# Mutating a nanobody against a putative Streptomyces endonuclease domain

The target is a putative restriction endonuclease domain-containing protein from an unclassified Streptomyces.

Target sequence, possibly a single domain of the protein: MSAPMSYRPDVFRMILEVTSSNWADDTGTKVDAYARADVPVYVIADRHHDEVVIYTDPRAARYRLRRTFKRGTTLPLPDHLGVNIELSVDMLLD

Starting nanobody (VHH), numbered sequentially along the chain: EVQLVESGGGLVRAGGSLRLSCAASLRTDPNILLIVGWFRQDPGKEREFVAAILWNGSSTSYPDSVKGRFTISKDNARNAVYLQMNNLKPEDTAVYYCAVIEIPIGGGYGYTYWGQGTQVTVSS

The predicted pose of the binder on its target:
Amino acid sequence: MSAPMSYRPDVFRMILEVTSSNWADDTGTKVDAYARADVPVYVIADRHHDEVVIYTDPRAARYRLRRTFKRGTTLPLPDHLGVNIELSVDMLLD
Amino acid sequence: EVQLVESGGGLVRAGGSLRLSCAASLRTDPNILLIVGWFRQDPGKEREFVAAILWNGSSTSYPDSVKGRFTISKDNARNAVYLQMNNLKPEDTAVYYCAVIEIPIGGGYGYTYWGQGTQVTVSS
């Protein structure tokens, strides 16, 4: 079985939410739902708390890892994107 | 679908400068976080992040290893992204790749599109 042309993009699965008037859903109810659905990475650009939160390693309907990044710092995007990119937190919040 | 063409690589002496170009077929979508980046790779090693710019904005990001020496910029009219590399060192020798990263807001599948690469060689 041969693969299609080698120029296809790398594909990744994640959820990025930028908070708005419904920020409580993004930081509460959705976290468990996405872990239950085995979404490997959930990123919240939380403008109400001026931070970016990253949830990874979903197991048994819960994310095992939670990391918080504040303005003025950088965050690594998860490896499953096919790249080790560092983004400024300000880039995601502005 | 995104198509990428890098150019501007070559041989330069230490302390010199080069400007890399990436021509890309980009389009704006309010439901997509569109990031254009430069990466580099030595043979047998993993790709190393070099610079990124938010296409629908002006924010940039750099690792400490190049901060102050490299500058990423864009030209929206030409659908182009540039990497200005100053005060080059032999350790900057690598194949440099342009990448377009599409991150869907609200979830789903994202994509990273890679260019073919352009060789940069810095001689002492």

Every structure and binding outcome here is computed, and none is measured.

## Step 1: T112I

Once the T112I variant is adopted, the binder is predicted to hold the target more tightly. In CDR3, T112 makes a backbone-to-backbone hydrogen bond with target D10. Isoleucine keeps that bond and adds packing against target F12 and L81, a greasy patch that plausibly suits it better than a short, polar threonine.

Nearby, binder I101 and I103 leave target F12, while I101 picks up target I85 and binder I35 reaches target M91. The T112I variant becomes the incumbent.

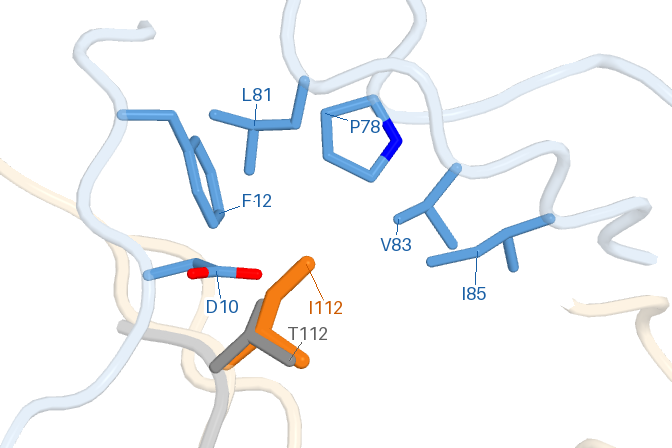
T112I near target D10, F12 and L81, with the old side chain in gray, the new one in orange and target residues in blue. In every panel, a dashed line is a polar contact in that particular model; the description keeps to bonds found in a majority of the models.

## Step 2: I101V

Consider I101V, which tends to leave predicted binding alone. This CDR3 isoleucine rests against target I85. Valine is a carbon smaller but still branched and hydrophobic, and it touches both I85 and target F12. Either residue seems adequate for this nonpolar surface, and the incumbent keeps I101.

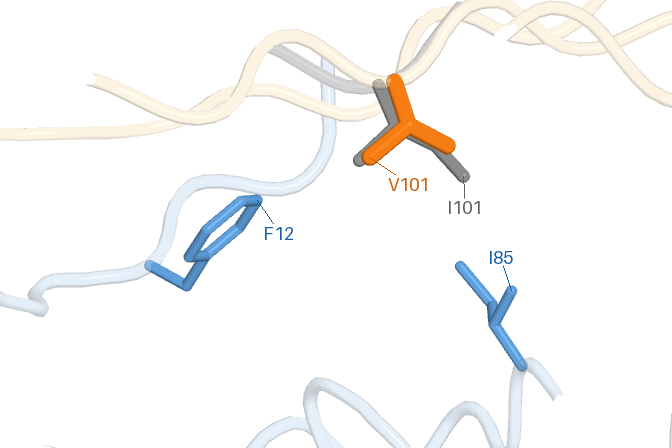
I101V with target F12 and I85.

## Step 3: Y109R

With Y109R, the modelled interaction is undisturbed. The CDR3 tyrosine lies across V11 and R13 on a target strand, whereas arginine keeps only V11. Binder S61 also loses its packing with target S88. Neither the lost contacts nor a positive charge near target R13 carries an evident cost, which suggests that the ring is dispensable. Y109 stays.

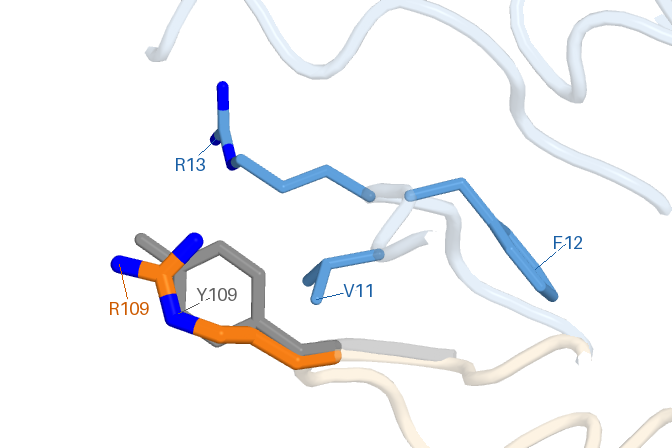
Y109R alongside target V11, F12 and R13.

## Step 4: S61D

After S61D, the predicted affinity for the target is lower. In CDR2, S61 hydrogen-bonds to the backbone of target E86 and S88 and packs against L87 and S88. Aspartate only grazes these residues and target T74. Binder I35 also loses target M91, and binder F49 loses E86.

A serine hydroxyl can donate a hydrogen bond to a backbone carbonyl, which a charged aspartate cannot do. That loss, perhaps with repulsion from the acidic E86, is a likely cause. The mutation is dropped.

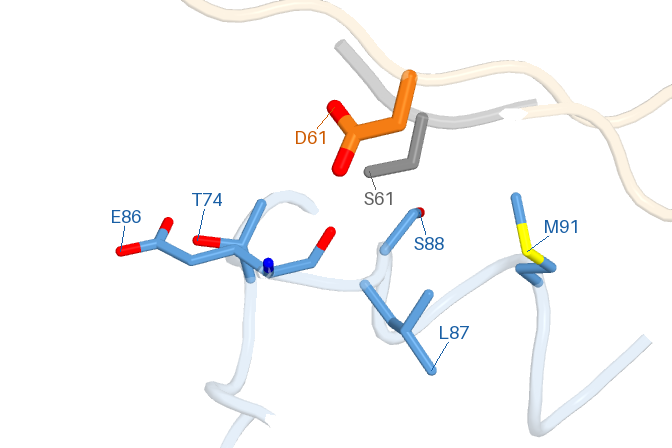
S61D near target T74, E86, L87 and S88.

## Step 5: Y113F

The binder bearing Y113F is predicted to perform like the incumbent. Both rings pack against target P9 from this position in CDR3. The tyrosine hydroxyl has no hydrogen bond to the target to give up, so its removal appears harmless. Y113 is retained.

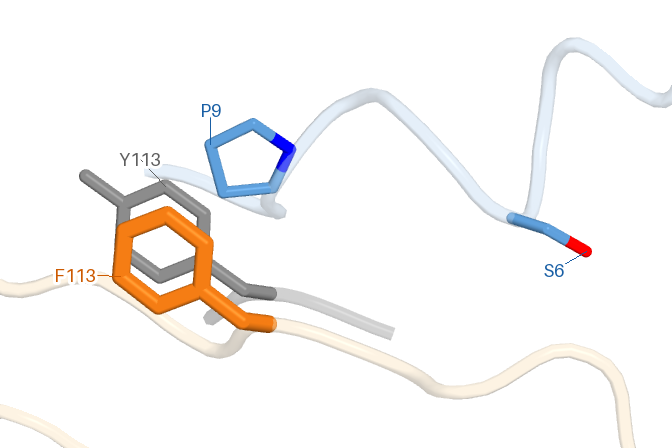
Y113F with target S6 and P9.

## Step 6: A52G

Once A52G is introduced, the binder is expected to bind as before. The CDR2 alanine only skims target L87 and M91, and glycine remains in faint contact with M91. The methyl group seems to bury too little surface to matter, and the incumbent is unchanged.

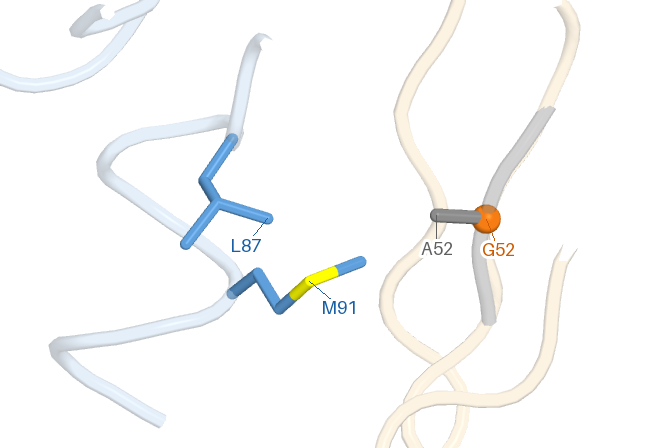
A52G beside target L87 and M91.

## Step 7: L54N

Consider L54N, which makes no real difference to computed binding. L54 in CDR2 is in marginal contact with M91, a helical residue of the target. Asparagine's amide forms a hydrogen bond to the M91 backbone. A polar group gives up bonds to water when it binds, which may be why the new bond brings no net gain. L54 stays.

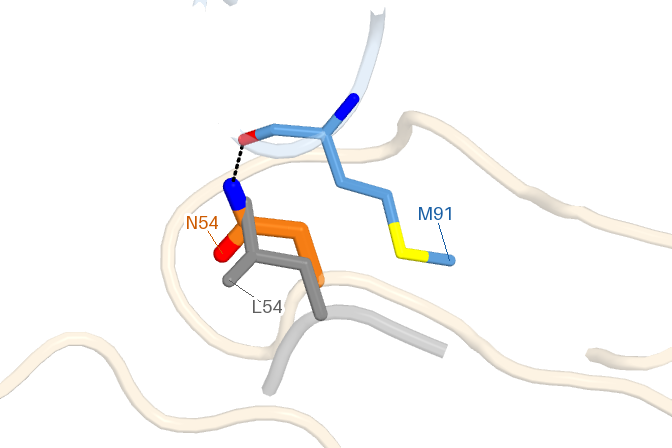
L54N with target M91.

## Step 8: S59G

S59G leaves the predicted interaction much as it is. The CDR2 serine packs against target M91, while glycine, having no side chain, hardly reaches it. As with binder positions 52 and 54, a change beside this methionine has little effect, suggesting a forgiving edge of the interface. The incumbent keeps S59.

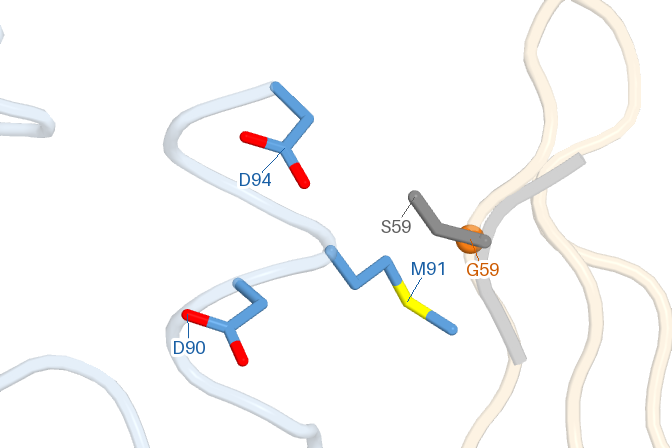
S59G near target D90, M91 and D94.

## Step 9: I112L

After I112L, the modelled affinity is about the same. Leucine preserves the CDR3 backbone bond to target D10 but lacks isoleucine's packing against target F12 and L81. Those contacts therefore cannot be the whole explanation for step 1. Having a larger side chain than threonine, or shedding its hydroxyl, may matter more than the exact fit. I112 remains.

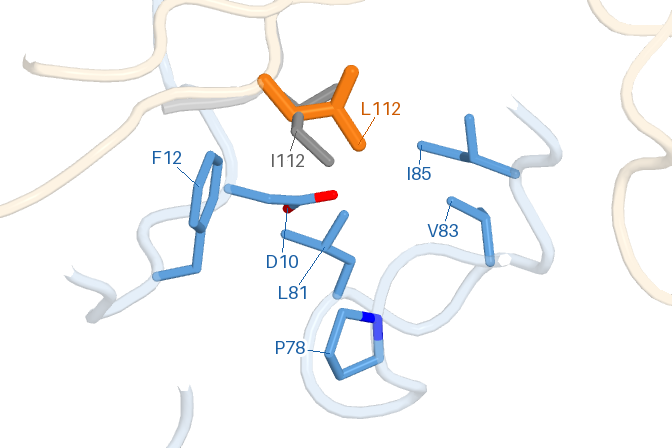
I112L near target D10, F12 and L81.

## Step 10: Y113R

The binder bearing Y113R is on a par with the incumbent in the predictions. The CDR3 tyrosine leans on target P9, while arginine finds no lasting contact with the target. Read alongside Y113F, this suggests that packing a ring against the proline contributes little from this position. The mutation is not carried forward.

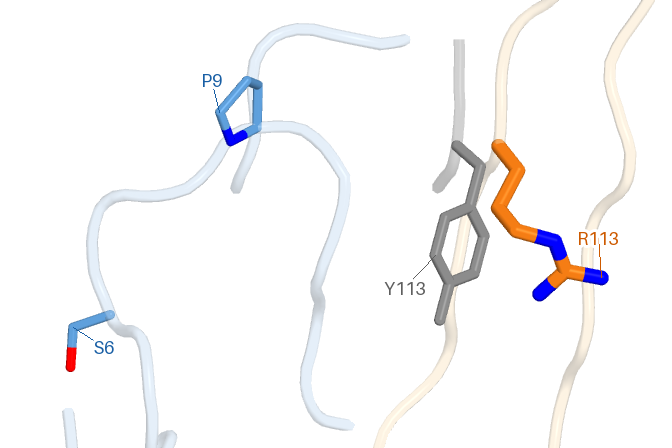
Y113R with target S6 and P9.

## Step 11: I112K

Once I112K is in place, the binder is predicted to bind about as tightly as before. Lysine keeps the backbone bond to target D10 and the packing against L81, gives up F12, and adds a hydrogen bond to the L81 backbone. The binder also shifts on the target. Its I35 trades target L87 and M91 for L77 and I85, its L33 gains L87, and its F39 loses I85.

Lysine has a long nonpolar stem, so it may stand in for isoleucine or leucine while its amine finds a polar partner. I112 stays in the incumbent.

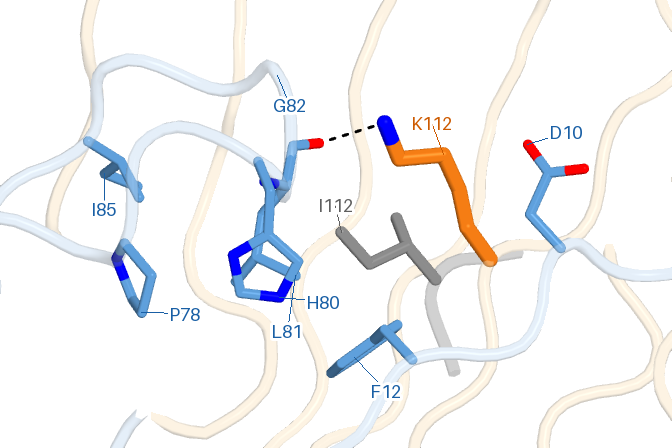
I112K near target D10, F12, H80 and L81.

## Step 12: I35Y

Consider I35Y, which tends to worsen predicted binding. I35 in CDR1 packs against target L87 and M91, but tyrosine manages only a glancing contact with M91. CDR2 loosens too: binder S59 leaves M91, and binder S61 loses both its packing with L87 and its bond to the target E86 backbone. Binder Q3 gains target Y7, which does not make up the difference.

The long, rigid ring probably fits poorly where a compact aliphatic side chain sits, pushing neighbouring residues off the target. I35 is kept.

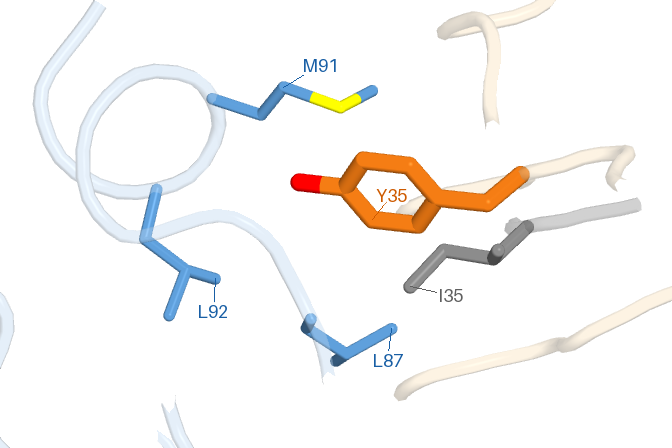
I35Y with target L87, M91 and L92.

## Step 13: T60I

Under T60I, the computed interaction is essentially unchanged. Threonine and isoleucine alike only brush target S88 and M91 from this CDR2 position, and binder S61 loses its packing with S88. The same substitution helps at position 112, but here the added hydrophobic surface seems to have little to lie against. T60 stays.

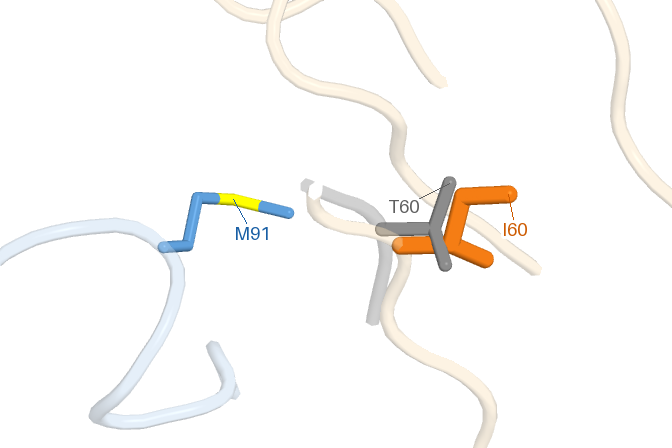
T60I near target M91.

## Step 14: G108K

After G108K, the predicted affinity for the target is higher. G108 in CDR3 pairs backbone to backbone with target M14. Lysine keeps this bond and packs against the neighbouring target I15. Binder Y109 gains its own backbone bond to M14 and binder I105 reaches target V18, although binder S61 loses its bond and packing with target S88.

No salt bridge appears, so the benefit more likely comes from lysine's nonpolar stem covering I15. Replacing a flexible glycine may also steady this stretch against the target strand. G108K joins T112I in the incumbent.

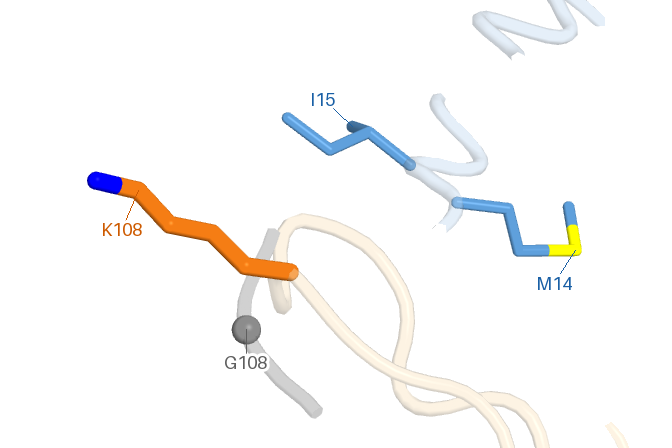
G108K with target M14 and I15.

## Step 15: G110Q

The binder bearing G110Q is predicted to outperform the incumbent. G110 in CDR3 offers only a backbone bond to target F12. Glutamine preserves it, packs against target F12 and M14, and hydrogen-bonds to the backbone of target P78. It thus links the target's strand to an adjacent loop, a role that suits a side chain with a nonpolar stem and a polar tip.

The binder also settles differently. Its I35 moves from target L87 to I85, its F39 moves from V83 to L81, its F49 gains G82, and its L33 loses L16. The gain may reflect this repositioning as well as the glutamine's own contacts. G110Q is carried forward with the two earlier mutations.

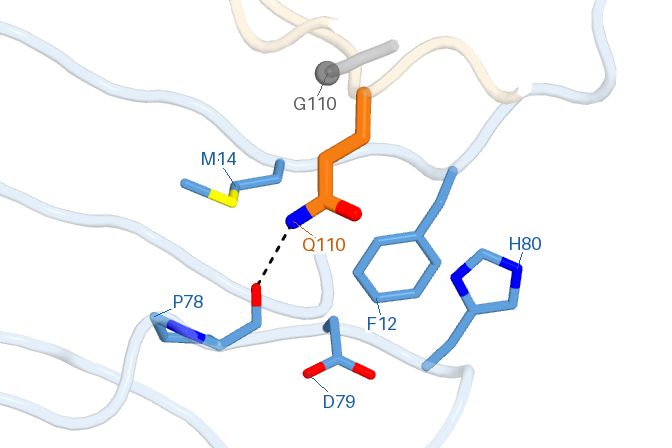
G110Q near target F12, M14 and P78.

## Step 16: P104Y

Once P104Y is introduced, the binder is expected to hold the target more loosely. Proline and tyrosine both make only slight contact with target L16 from this CDR3 position, so direct contacts do not explain the loss. The binder shifts, however. Its I35 returns from target I85 to L87 and M91, its F39 swaps L81 for I85, and its F49 loses G82.

This undoes part of the rearrangement seen with G110Q. Proline restricts the backbone and may hold CDR3 in a shape that supports the incumbent's placement. P104 is retained.

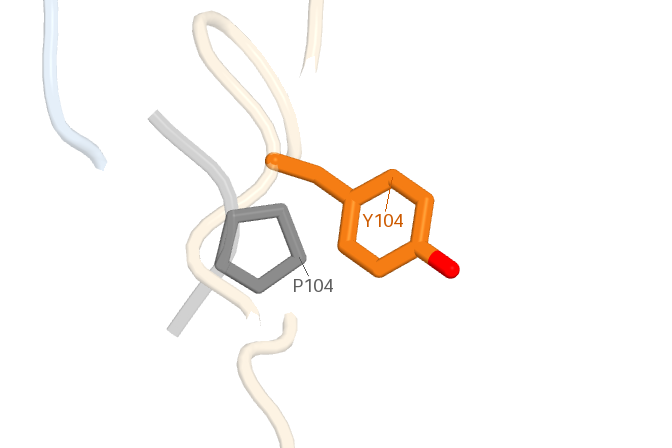
P104Y, with no target residue close enough to be drawn.

## Step 17: N56S

Consider N56S, which has little effect on predicted binding. N56 in CDR2 packs against target M91, and the shorter serine makes no persistent contact. Once again, a CDR2 contact with this methionine appears expendable. The incumbent keeps N56.

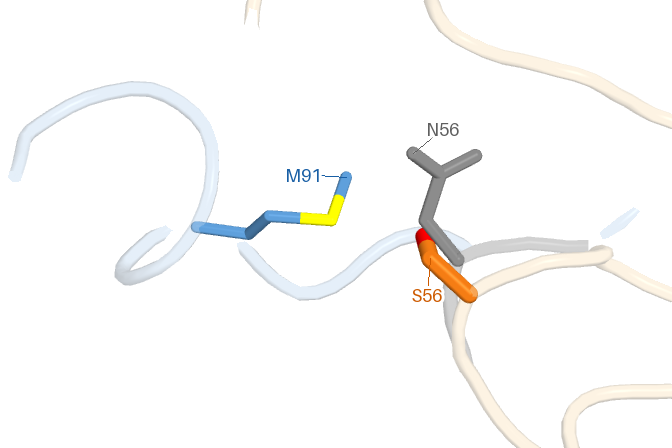
N56S near target M91.

## Step 18: G106T

Due to G106T, the modelled interaction is undermined. Threonine keeps the backbone bond that this CDR3 glycine makes with target L16, but the pairing further along suffers. Binder K108 and Y109 lose their backbone bonds to target M14, and K108 comes off target I15. In exchange, binder I103 packs against L16, Y109 packs against I15, and I105 forms a backbone bond with target V18.

Glycine can adopt backbone angles that a beta-branched threonine resists, so the mutation may distort the loop and spoil the contacts that come with G108K. G106 stays.

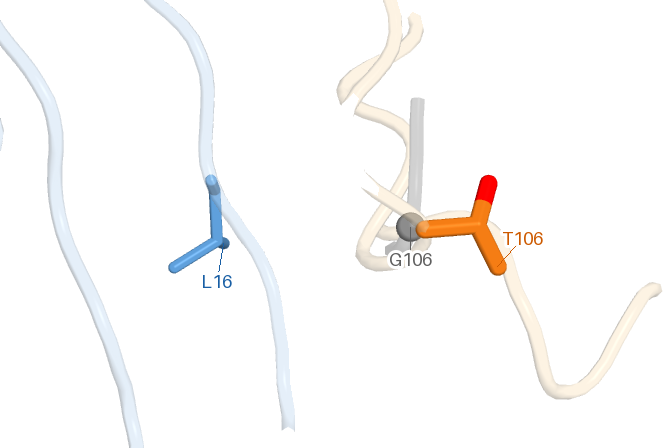
G106T with target L16.

## The final design and what the target favors

The best design carries T112I, G108K and G110Q, all in CDR3. Its predicted binding is far better than that of the starting nanobody, and its interface is modelled with confidence.

Final sequence: EVQLVESGGGLVRAGGSLRLSCAASLRTDPNILLIVGWFRQDPGKEREFVAAILWNGSSTSYPDSVKGRFTISKDNARNAVYLQMNNLKPEDTAVYYCAVIEIPIGGKYQYIYWGQGTQVTVSS

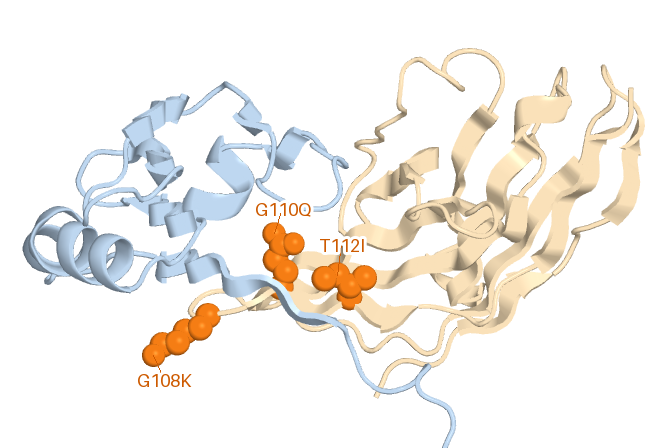
The whole final complex, with the target in pale blue, the binder in pale orange and side chains that differ from the start as orange spheres.

Above all, the predictions favor a CDR3 that pairs its backbone with the target strand from D10 to L16. Binder G106 and G107 bond to L16, K108 and Y109 to M14, Q110 to F12, and I112 to D10. Along this stretch, side chains with some reach are preferred at positions 108, 110 and 112. Lysine at 108 covers target I15, and glutamine at 110 lies on F12 and M14 while bonding to P78. At 112, beside target L81, isoleucine improves on threonine, and leucine or lysine does about as well in the design tested.

A second patch, spanning target L81 to M91, meets binder I35, F39, F49 and CDR2. Before G110Q shifts the binder, the predictions favor a compact hydrophobic residue at 35 and a small hydrogen-bond donor at 61. Both remain in the final design, where they pack against target I85 and S61 bonds to the V83 backbone. Binder positions 52, 54, 56, 59, 60, 101, 109 and 113 tolerate the single changes tried, without a predicted gain.

The changes to avoid, according to the predictions, are a bulky ring at 35, a negative charge at 61, and replacements such as P104Y and G106T, which remove residues that appear to shape CDR3 for pairing with the target strand.